# Substitutions in a minibinder against a Maricaulis Hpt domain-containing protein

The target is an Hpt domain-containing protein from an unclassified Maricaulis.

Target sequence: MSDWTDKPEMDRTTIGVLRTAIGDVAFTEMRGKFVEDLQNLHQRYGEAVASGDTQAQRETAHALKGAAANIGLQKLAALAACLETETDLDAARAEMSSVFQSAISALEMDTA

Starting binder sequence: MREEFYELLKEFLKEEGLEDEVDEVFEIAYDAYEKIKEIFGEENVDPKQFARAYVYAYYLLQLN

Co-folded model of the target and the binder:
């Protein structure tokens, strides 16, 4: 049983609170930059795996975990934590693309 | 709670390399936090998670 399996995709209270606090226009801009950041980190992690660079793998996984946690993407953050600690690593890597895509889709579907 | 929120905000700003901006950001962020507690209910708003999310949004919006 993996740590991310039972986690919700996102903490909707955190997202709703943030959107209300900064306003819809700023939130939309921030969301776009955040999605771009996540996509870059996902790509960099894959490149680190392909090159066998374990330090880059851990550093990129740590950054992904932090970014996901900052916004309340609970499932992605938990999966990224496993990537960082190399816990359930085969399962985490196998599910990474689907968990990543679901998180982005959920963020984009939360548009006012 | 004001002092506690200031230290939380400072800690997260430091993690993004923006510690020097804490005094500039604090008034706006704290006013937003107080308003958010009124709207969502104090028990539903964790000050640490709010400060974390707010600082990260602030950091992202500074990038062009």
């Amino acid at each position: 049983m993996s740590d991310w399996t039972d986690k919700p995709e996102m903490d909707r209270t955190t997202i709703g609170v943030l959107r209300t606090a900064i306003g819809d226009v700023a939130f939309t801009e921030m969301r776009g930059k955040f999605v771009e950041d996540l996509q870059n980190l996902h790509q960099r992690y894959g490149e680190a795996v392909a090159s066998g660079d374990t330090q880059a793998q851990r550093e990129t996984a740590h950054a992904l975990k932090g970014a996901a946690a900052n916004i309340g993407l609970q499932k992605l953050a938990a999966l990224a934590a496993c990537l960082e600690t190399e816990t359930d690593l085969d399962a985490a890597r196998a599910e990474m693309s689907s968990v990543f895509q679901s998180a982005i889709s959920a963020l984009e579907m939360d548009t006012a | 709670m004001r002092e506690e929120f200031y230290e939380l905000l400072k800690e997260f700003l430091k993690e993004e390399g923006l510690e020097d901006e804490v005094d500039e950001v604090f008034e706006i962020a704290y006013d937003a936090y107080e308003k958010i507690k009124e709207i969502f209910g104090e028990e539903n708003v964790d000050p640490k998670q709010f400060a974390r999310a707010y600082v990260y949004a602030y950091y992202l919006l500074q990038l062009n």

All structures, and all judgments of whether a substitution strengthens, weakens or preserves binding, are computed rather than measured.

## 1. Phe12Glu/Ile36Ala/Ala53Ser

In the starting binder, Ile36 on helix 2 rests against target Val17, Thr20 and Ala21, and Ala53 on helix 3 meets target Leu18. Phe12 on helix 1 has no lasting contact. Next to the starting design, this candidate is predicted to bind better, and it becomes the working design.

Ser53 keeps the Leu18 contact and hydrogen-bonds to the backbone of target Asn70. Ala36 only grazes target Val17, which binder Val45 now touches. The added bond may help, but no substitution is tested alone.

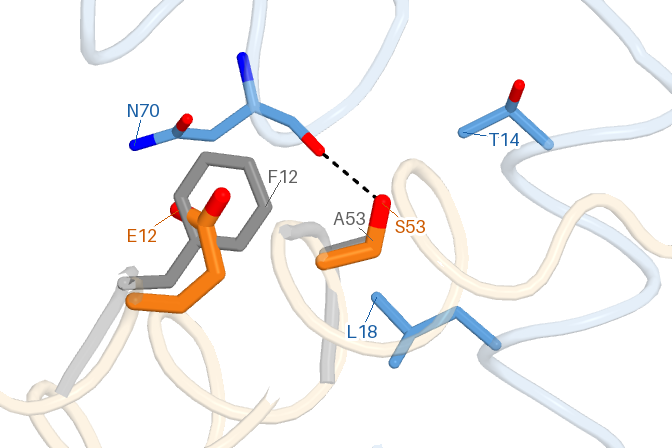
Ala53Ser and Phe12Glu with target Thr14, Leu18 and Asn70, showing old side chains in gray, new ones in orange and target residues in blue. Each close-up shows one of several predicted models, with close polar atoms joined by dashes; a bond that most other predictions lack is treated as absent in the text.

## 2. Asp31Lys/Ile39Val/Phe40His

On binder helix 2, Phe40 covers target Gly16, Val17 and Thr20, Ile39 brushes Thr20, and Asp31 has no stable partner on the target. The predicted outcome is a gain of affinity, and the substitutions are kept.

His40 preserves the ring's packing while hydrogen-bonding to target Thr20 and the Gly16 backbone. Binder Val39 and Lys35 also settle against Thr20. A polar ring plausibly suits this partly polar patch, though the credit cannot be divided.

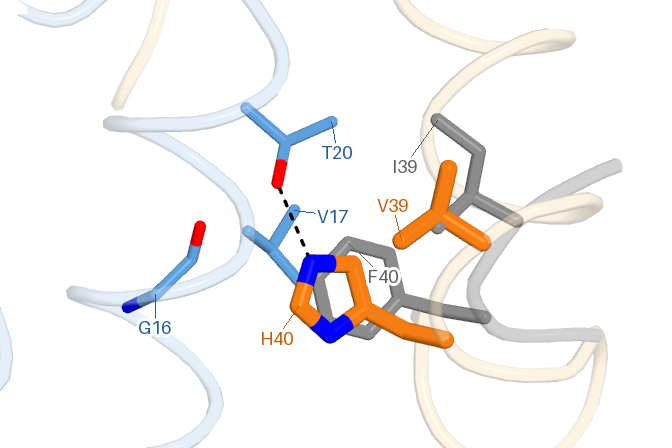
Phe40His and Ile39Val with target Gly16, Val17 and Thr20.

## 3. Lys35Thr/His40Ile/Leu63Asp

Binder Lys35 and His40 engage the patch around target Thr20, while the backbone of Leu63 hydrogen-bonds to target Lys33. The combination is likely a major setback and is dropped.

No reliable binding arrangement emerges, so the new contacts are unknown. Isoleucine cannot make histidine's side-chain hydrogen bonds, which is one possible cause.

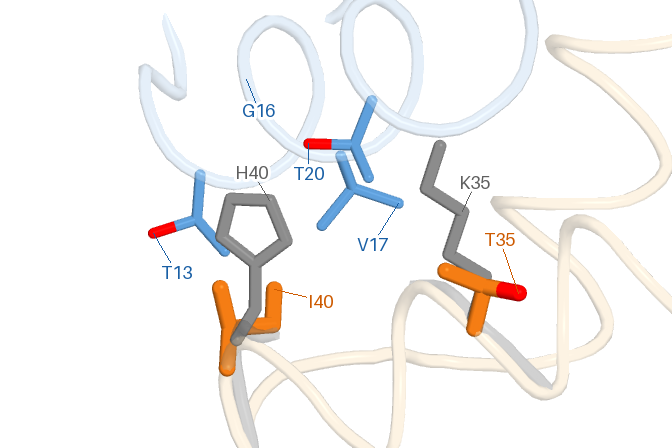
His40Ile and Lys35Thr laid onto the earlier design's pose, with target Thr13, Gly16, Val17 and Thr20.

## 4. Ala57Met

Ala57, on binder helix 3, touches target Leu18. The predicted effect of methionine here is weaker binding, so alanine stays.

Met57 reaches target Leu18, Ile22 and Met30. However, binder Gln49 loses its contact with target Thr14 and its bond to the Asn70 backbone, and binder Arg52 stops packing against Asn70. The extra bulk seems to unseat the earlier part of the helix.

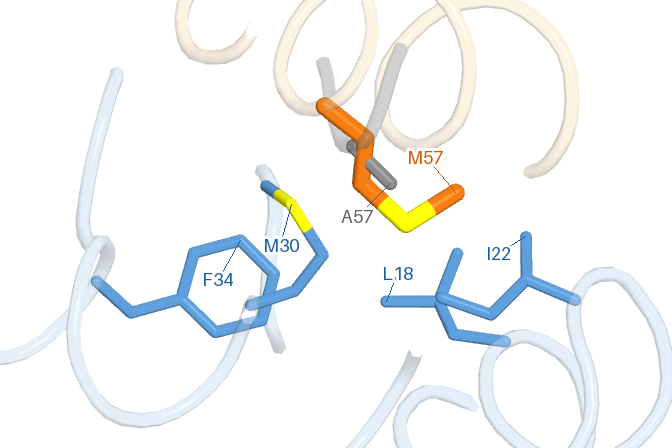
Ala57Met with target Leu18, Ile22, Met30 and Phe34.

## 5. Arg52Tyr/Tyr56Trp

On helix 3, Arg52 lies against target Ala69 and Asn70, hydrogen-bonding to the latter. Tyr56 contacts target Phe34, Ala67 and Asn70 and hydrogen-bonds to Asp37. Modeling suggests that the binder loses much of its affinity, and the pair is discarded.

Tyr52 touches target Asn70, and Trp56 meets target Met30, Phe34 and Asn70, but neither keeps its predecessor's hydrogen bond. Binder Gln49 and Ser53 also lose contacts. Aromatic packing apparently fails to replace the polar interactions.

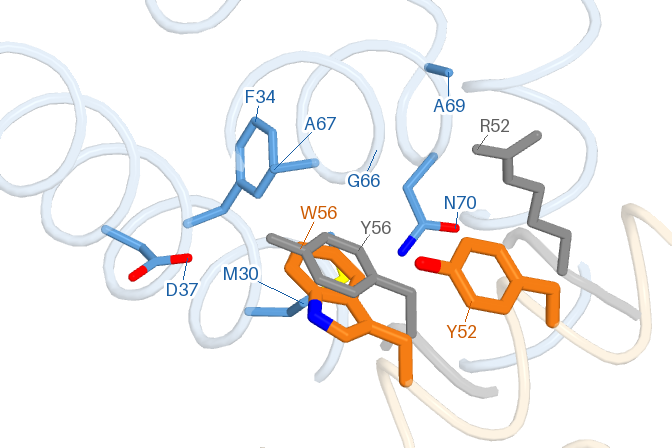
Tyr56Trp and Arg52Tyr with target Met30, Phe34, Asp37, Gly66, Ala67, Ala69 and Asn70.

## 6. Tyr54Lys/Tyr56Ser/Leu63Ala

Binder Tyr54 covers target Ala21 and Ile22, Tyr56 sits beside target Phe34 and Asp37, and the Leu63 backbone bonds to target Lys33. Next to the working design, this candidate is predicted to bind far worse and is set aside.

The binder cannot be placed on the target with confidence. Removing both rings probably strips away important nonpolar packing, although no contacts are available to confirm this.

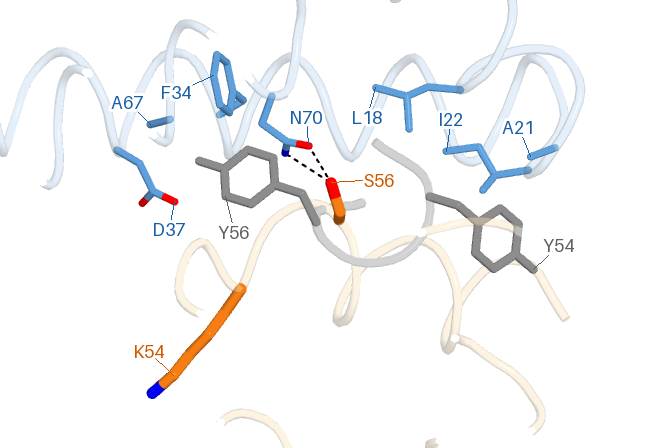
Tyr56Ser and Tyr54Lys with target Leu18, Ala21, Ile22, Phe34, Asp37, Ala67 and Asn70.

## 7. Tyr33Leu/Ala51Val

Neither Tyr33 on binder helix 2 nor Ala51 on helix 3 consistently touches the target. For this pair, the prediction is a gain of affinity, and both are carried forward.

Leu33 and Val51 also stay out of the interface, so contacts do not explain the result. Better packing within the binder is one possibility.

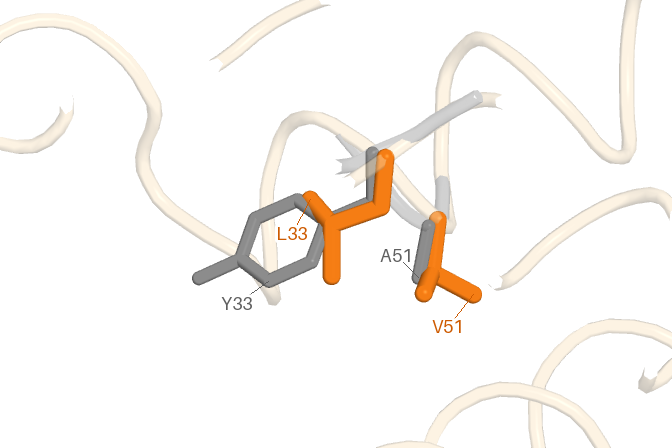
Tyr33Leu and Ala51Val, with no target residue near enough to draw.

## 8. Tyr56Trp

Binder Tyr56, which bonds to target Asp37 and lies against Phe34, Ala67 and Asn70, is now replaced alone. The substitution is likely a setback, and tyrosine is retained.

Trp56 keeps those packing partners and adds target Met30 and Ile71, but the Asp37 bond disappears, as does binder Arg52's packing against target Asn70. This suggests that a hydroxyl placed to reach the carboxylate is worth more than a larger ring.

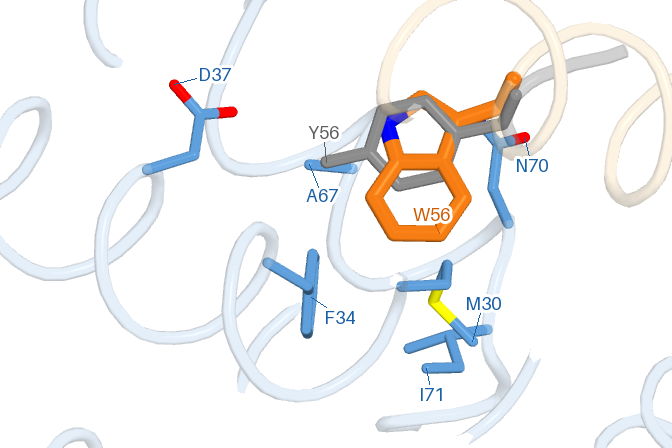
Tyr56Trp with target Met30, Phe34, Asp37, Ala67, Asn70 and Ile71.

## 9. Glu11Lys/Leu61Lys

Leu61, late in binder helix 3, touches target Glu29 and Met30, while Glu11 on helix 1 makes no regular contact. The expected effect is stronger binding, and both lysines join the working design.

Lys61 retains only Met30, and Lys11 remains outside the interface. Binder Tyr56 and Leu60 gain packing against target Asp37, Ala57 trades target Leu18 for Phe34, and Tyr54 leaves target Ala21. Added positive charge may suit the acidic target, although neither lysine forms a salt bridge to it.

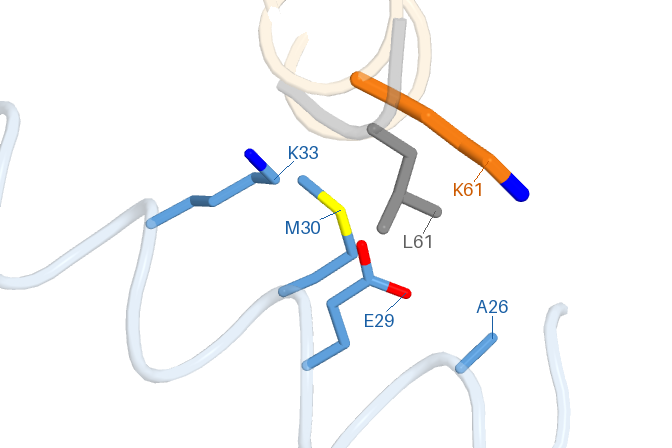
Leu61Lys with target Ala26, Glu29, Met30 and Lys33.

## 10. Lys35Arg/Leu60Val/Asn64Gln

Binder Lys35 leans on target Thr20, Leu60 on helix 3 spans target Met30, Lys33, Phe34 and Asp37, and the terminal Asn64 has no lasting contact. Modeling indicates a large loss of affinity, and the working design is unchanged.

Arg35 bonds to the backbone of target Ala21 and Gln64 touches target Lys33, but neither Val60 nor Tyr56 packs against target Asp37. Valine, shorter and less suited to helices than leucine, may be responsible, though its effect is not isolated.

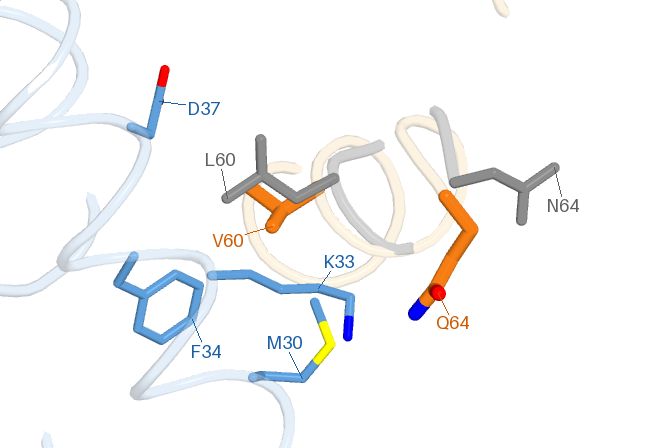
Leu60Val and Asn64Gln with target Met30, Lys33, Phe34 and Asp37.

## 11. Lys37Met/Lys61Phe

Binder Lys61 contacts target Met30, whereas Lys37 on helix 2 lies outside the interface. Compared with the working design, the candidate is expected to bind much worse and is rejected.

Met37 gains no contact. Phe61 spreads over target Ala26, Glu29, Met30 and Lys33, while binder Ala57 loses target Phe34 and Leu60 loses target Asp37. The ring may gain peripheral contacts at the expense of central ones, but Met37 could also contribute.

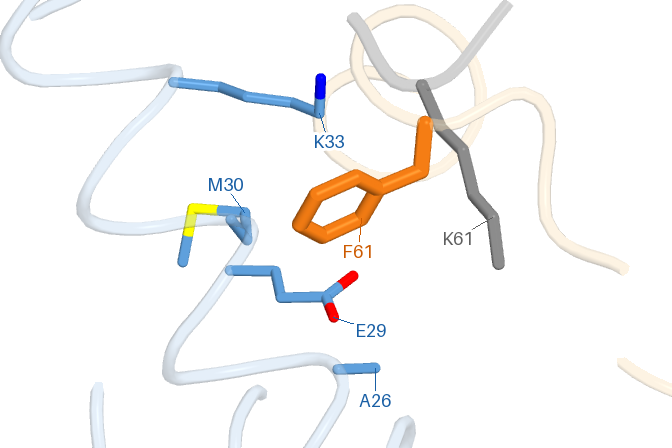
Lys61Phe with target Ala26, Glu29, Met30 and Lys33.

## 12. Asn44His

Asn44, in the loop before binder helix 3, skims target Thr13 and Val17. The substitution likely makes little difference and is not adopted.

His44 touches the same residues just as lightly, and binder Lys61 loosens from target Met30. The loop position appears too peripheral for this exchange to matter.

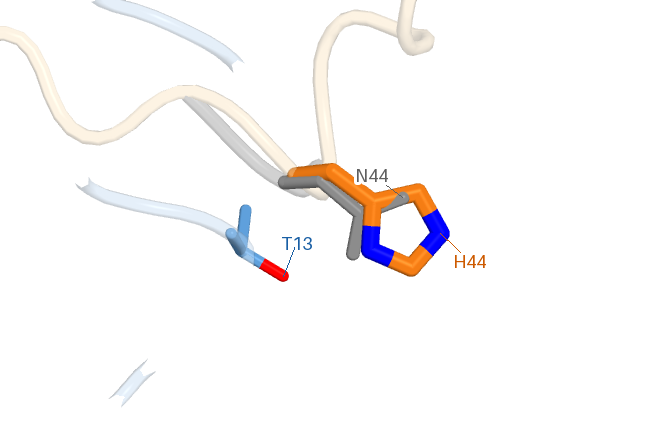
Asn44His with target Thr13.

## 13. Ala32Gly

Ala32, on binder helix 2, sits against target Ala21. Removing its methyl group is predicted to give stronger binding, and glycine is kept.

Gly32 scarcely reaches Ala21, and binder Tyr54 gains contact with target Leu18. Binder Ser53 loses its bond to target Asn70, and Lys61 its packing against target Met30. The freed space may let the helices settle more favorably, offsetting glycine's usual cost to helix stability.

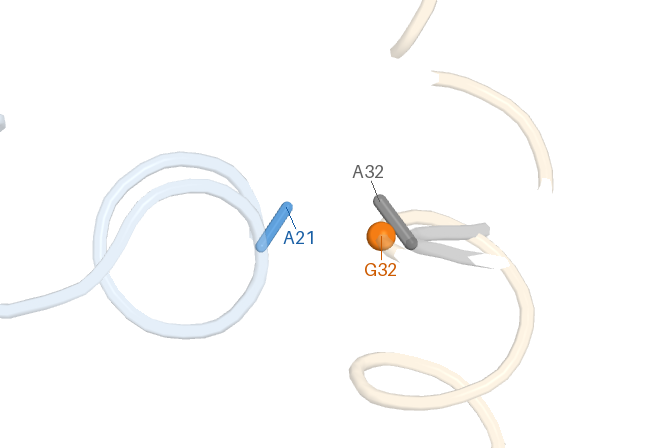
Ala32Gly with target Ala21.

## 14. Pro47Met/Arg52Lys/Lys61Phe

Along binder helix 3, Pro47 has no regular contact, Arg52 hydrogen-bonds to target Asn70, and Lys61 brushes target Met30 and Lys33. Modeling suggests that the binder loses affinity, and the candidate is dropped.

Lys52 only grazes Asn70, while Met47 and Phe61 engage the target no more than their predecessors. Losing the bond made by the longer arginine is the most visible explanation, though it is not tested alone.

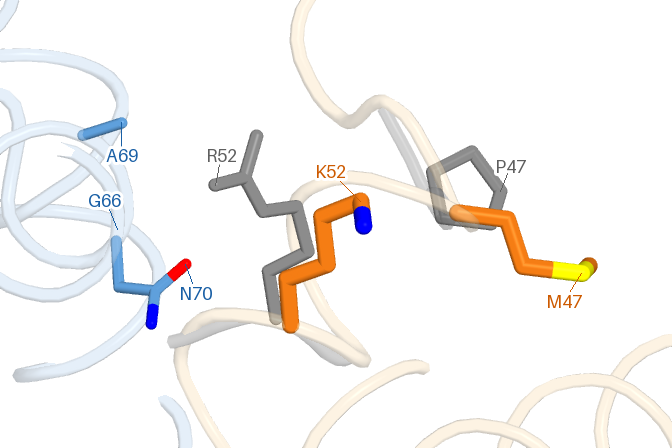
Arg52Lys and Pro47Met with target Gly66, Ala69 and Asn70.

## 15. Glu16Tyr/Ile28Glu/Lys48Glu

Glu16, Ile28 and Lys48 lie on binder helices 1, 2 and 3, respectively, none in sustained contact with the target. The predicted outcome is a gain of affinity, and all are carried forward.

Tyr16 hydrogen-bonds to target Asn70, against which binder Arg52 packs once more. Neither new glutamate engages the target. Bringing helix 1 into the interface plausibly helps, although the glutamates may act indirectly.

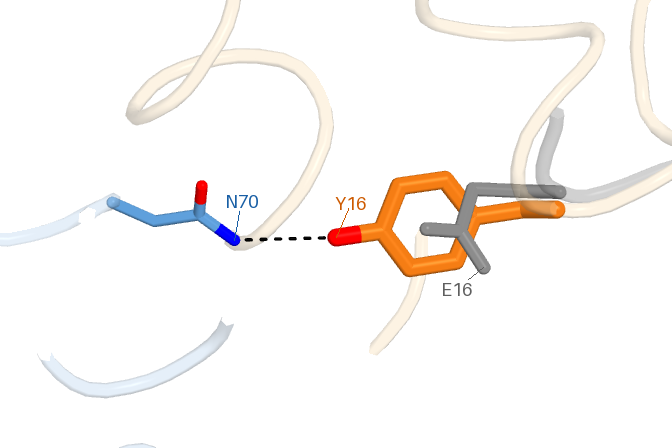
Glu16Tyr with target Asn70.

## 16. Asn44Ser/Phe50Met/Leu60Asp

Binder Asn44 skims target Thr13 and Val17, Phe50 covers target Val17 and Ala21, and Leu60 spans target Met30, Lys33, Phe34 and Asp37. The combination is likely a severe setback and is not kept.

Ser44 changes little, Met50 loses Ala21, and Asp60 packs only against Lys33, with its negative charge close to target Asp37. Binder Gln49 and Arg52 lose their hydrogen bonds to the target, although Ser53 regains its own. Charge repulsion and reduced nonpolar packing probably both contribute.

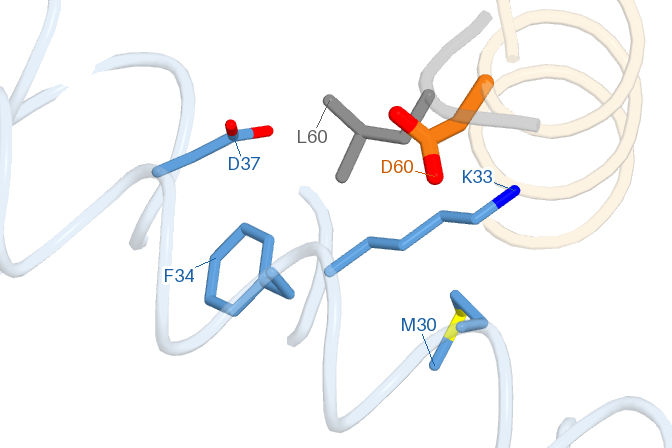
Leu60Asp with target Met30, Lys33, Phe34 and Asp37.

## The resulting design and what the target favors

Candidate 15 is the best design overall, predicted to bind far better than the starting binder and with a confidently modeled interface.

Final sequence: MREEFYELLKKELKEYGLEDEVDEVFEEAYKGLEKAKEVHGEENVDPEQFVRSYVYAYYLKQLN

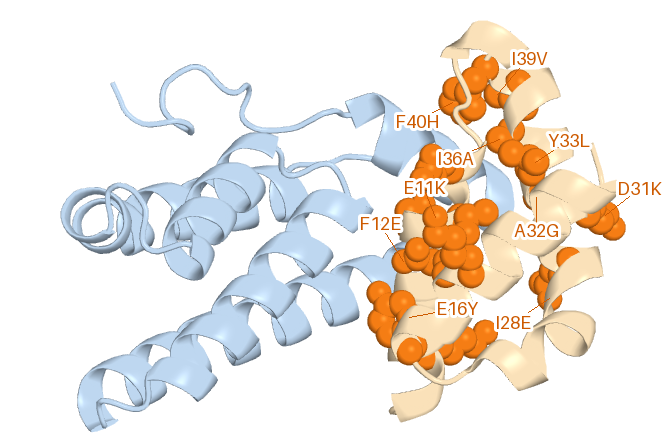
The final complex, with the target in pale blue, the binder in pale orange and side chains that differ from the start as orange spheres.

The predictions favor an interface carried mainly by binder helix 3. Aromatic Phe50 and Tyr54, with the small Ser53, cover target Val17, Leu18, Ala21 and Ile22. A small Ala57 and a nonpolar Leu60 fit against target Met30 and Phe34, and Tyr56 combines packing with a hydrogen bond to target Asp37.

Hydrogen-bonding side chains are favored around target Asn70, where binder Gln49, Arg52 and Tyr16 converge. On helix 2, the polar ring of His40 suits target Gly16 and Thr20, supported by binder Lys35 and Val39, while Val45 in the loop covers target Val17. Glycine is favored at binder position 32.

The predictions disfavor methionine at binder position 57 and tryptophan at 56, even though each touches more of the target. Less certainly, because the substitutions come in groups, they also disfavor a shorter or acidic residue at 60, phenylalanine at 61, and the loss of His40, Arg52 or the aromatic rings of helix 3. Extra bulk is not expected to help when it costs the hydrogen bonds and packing already in place.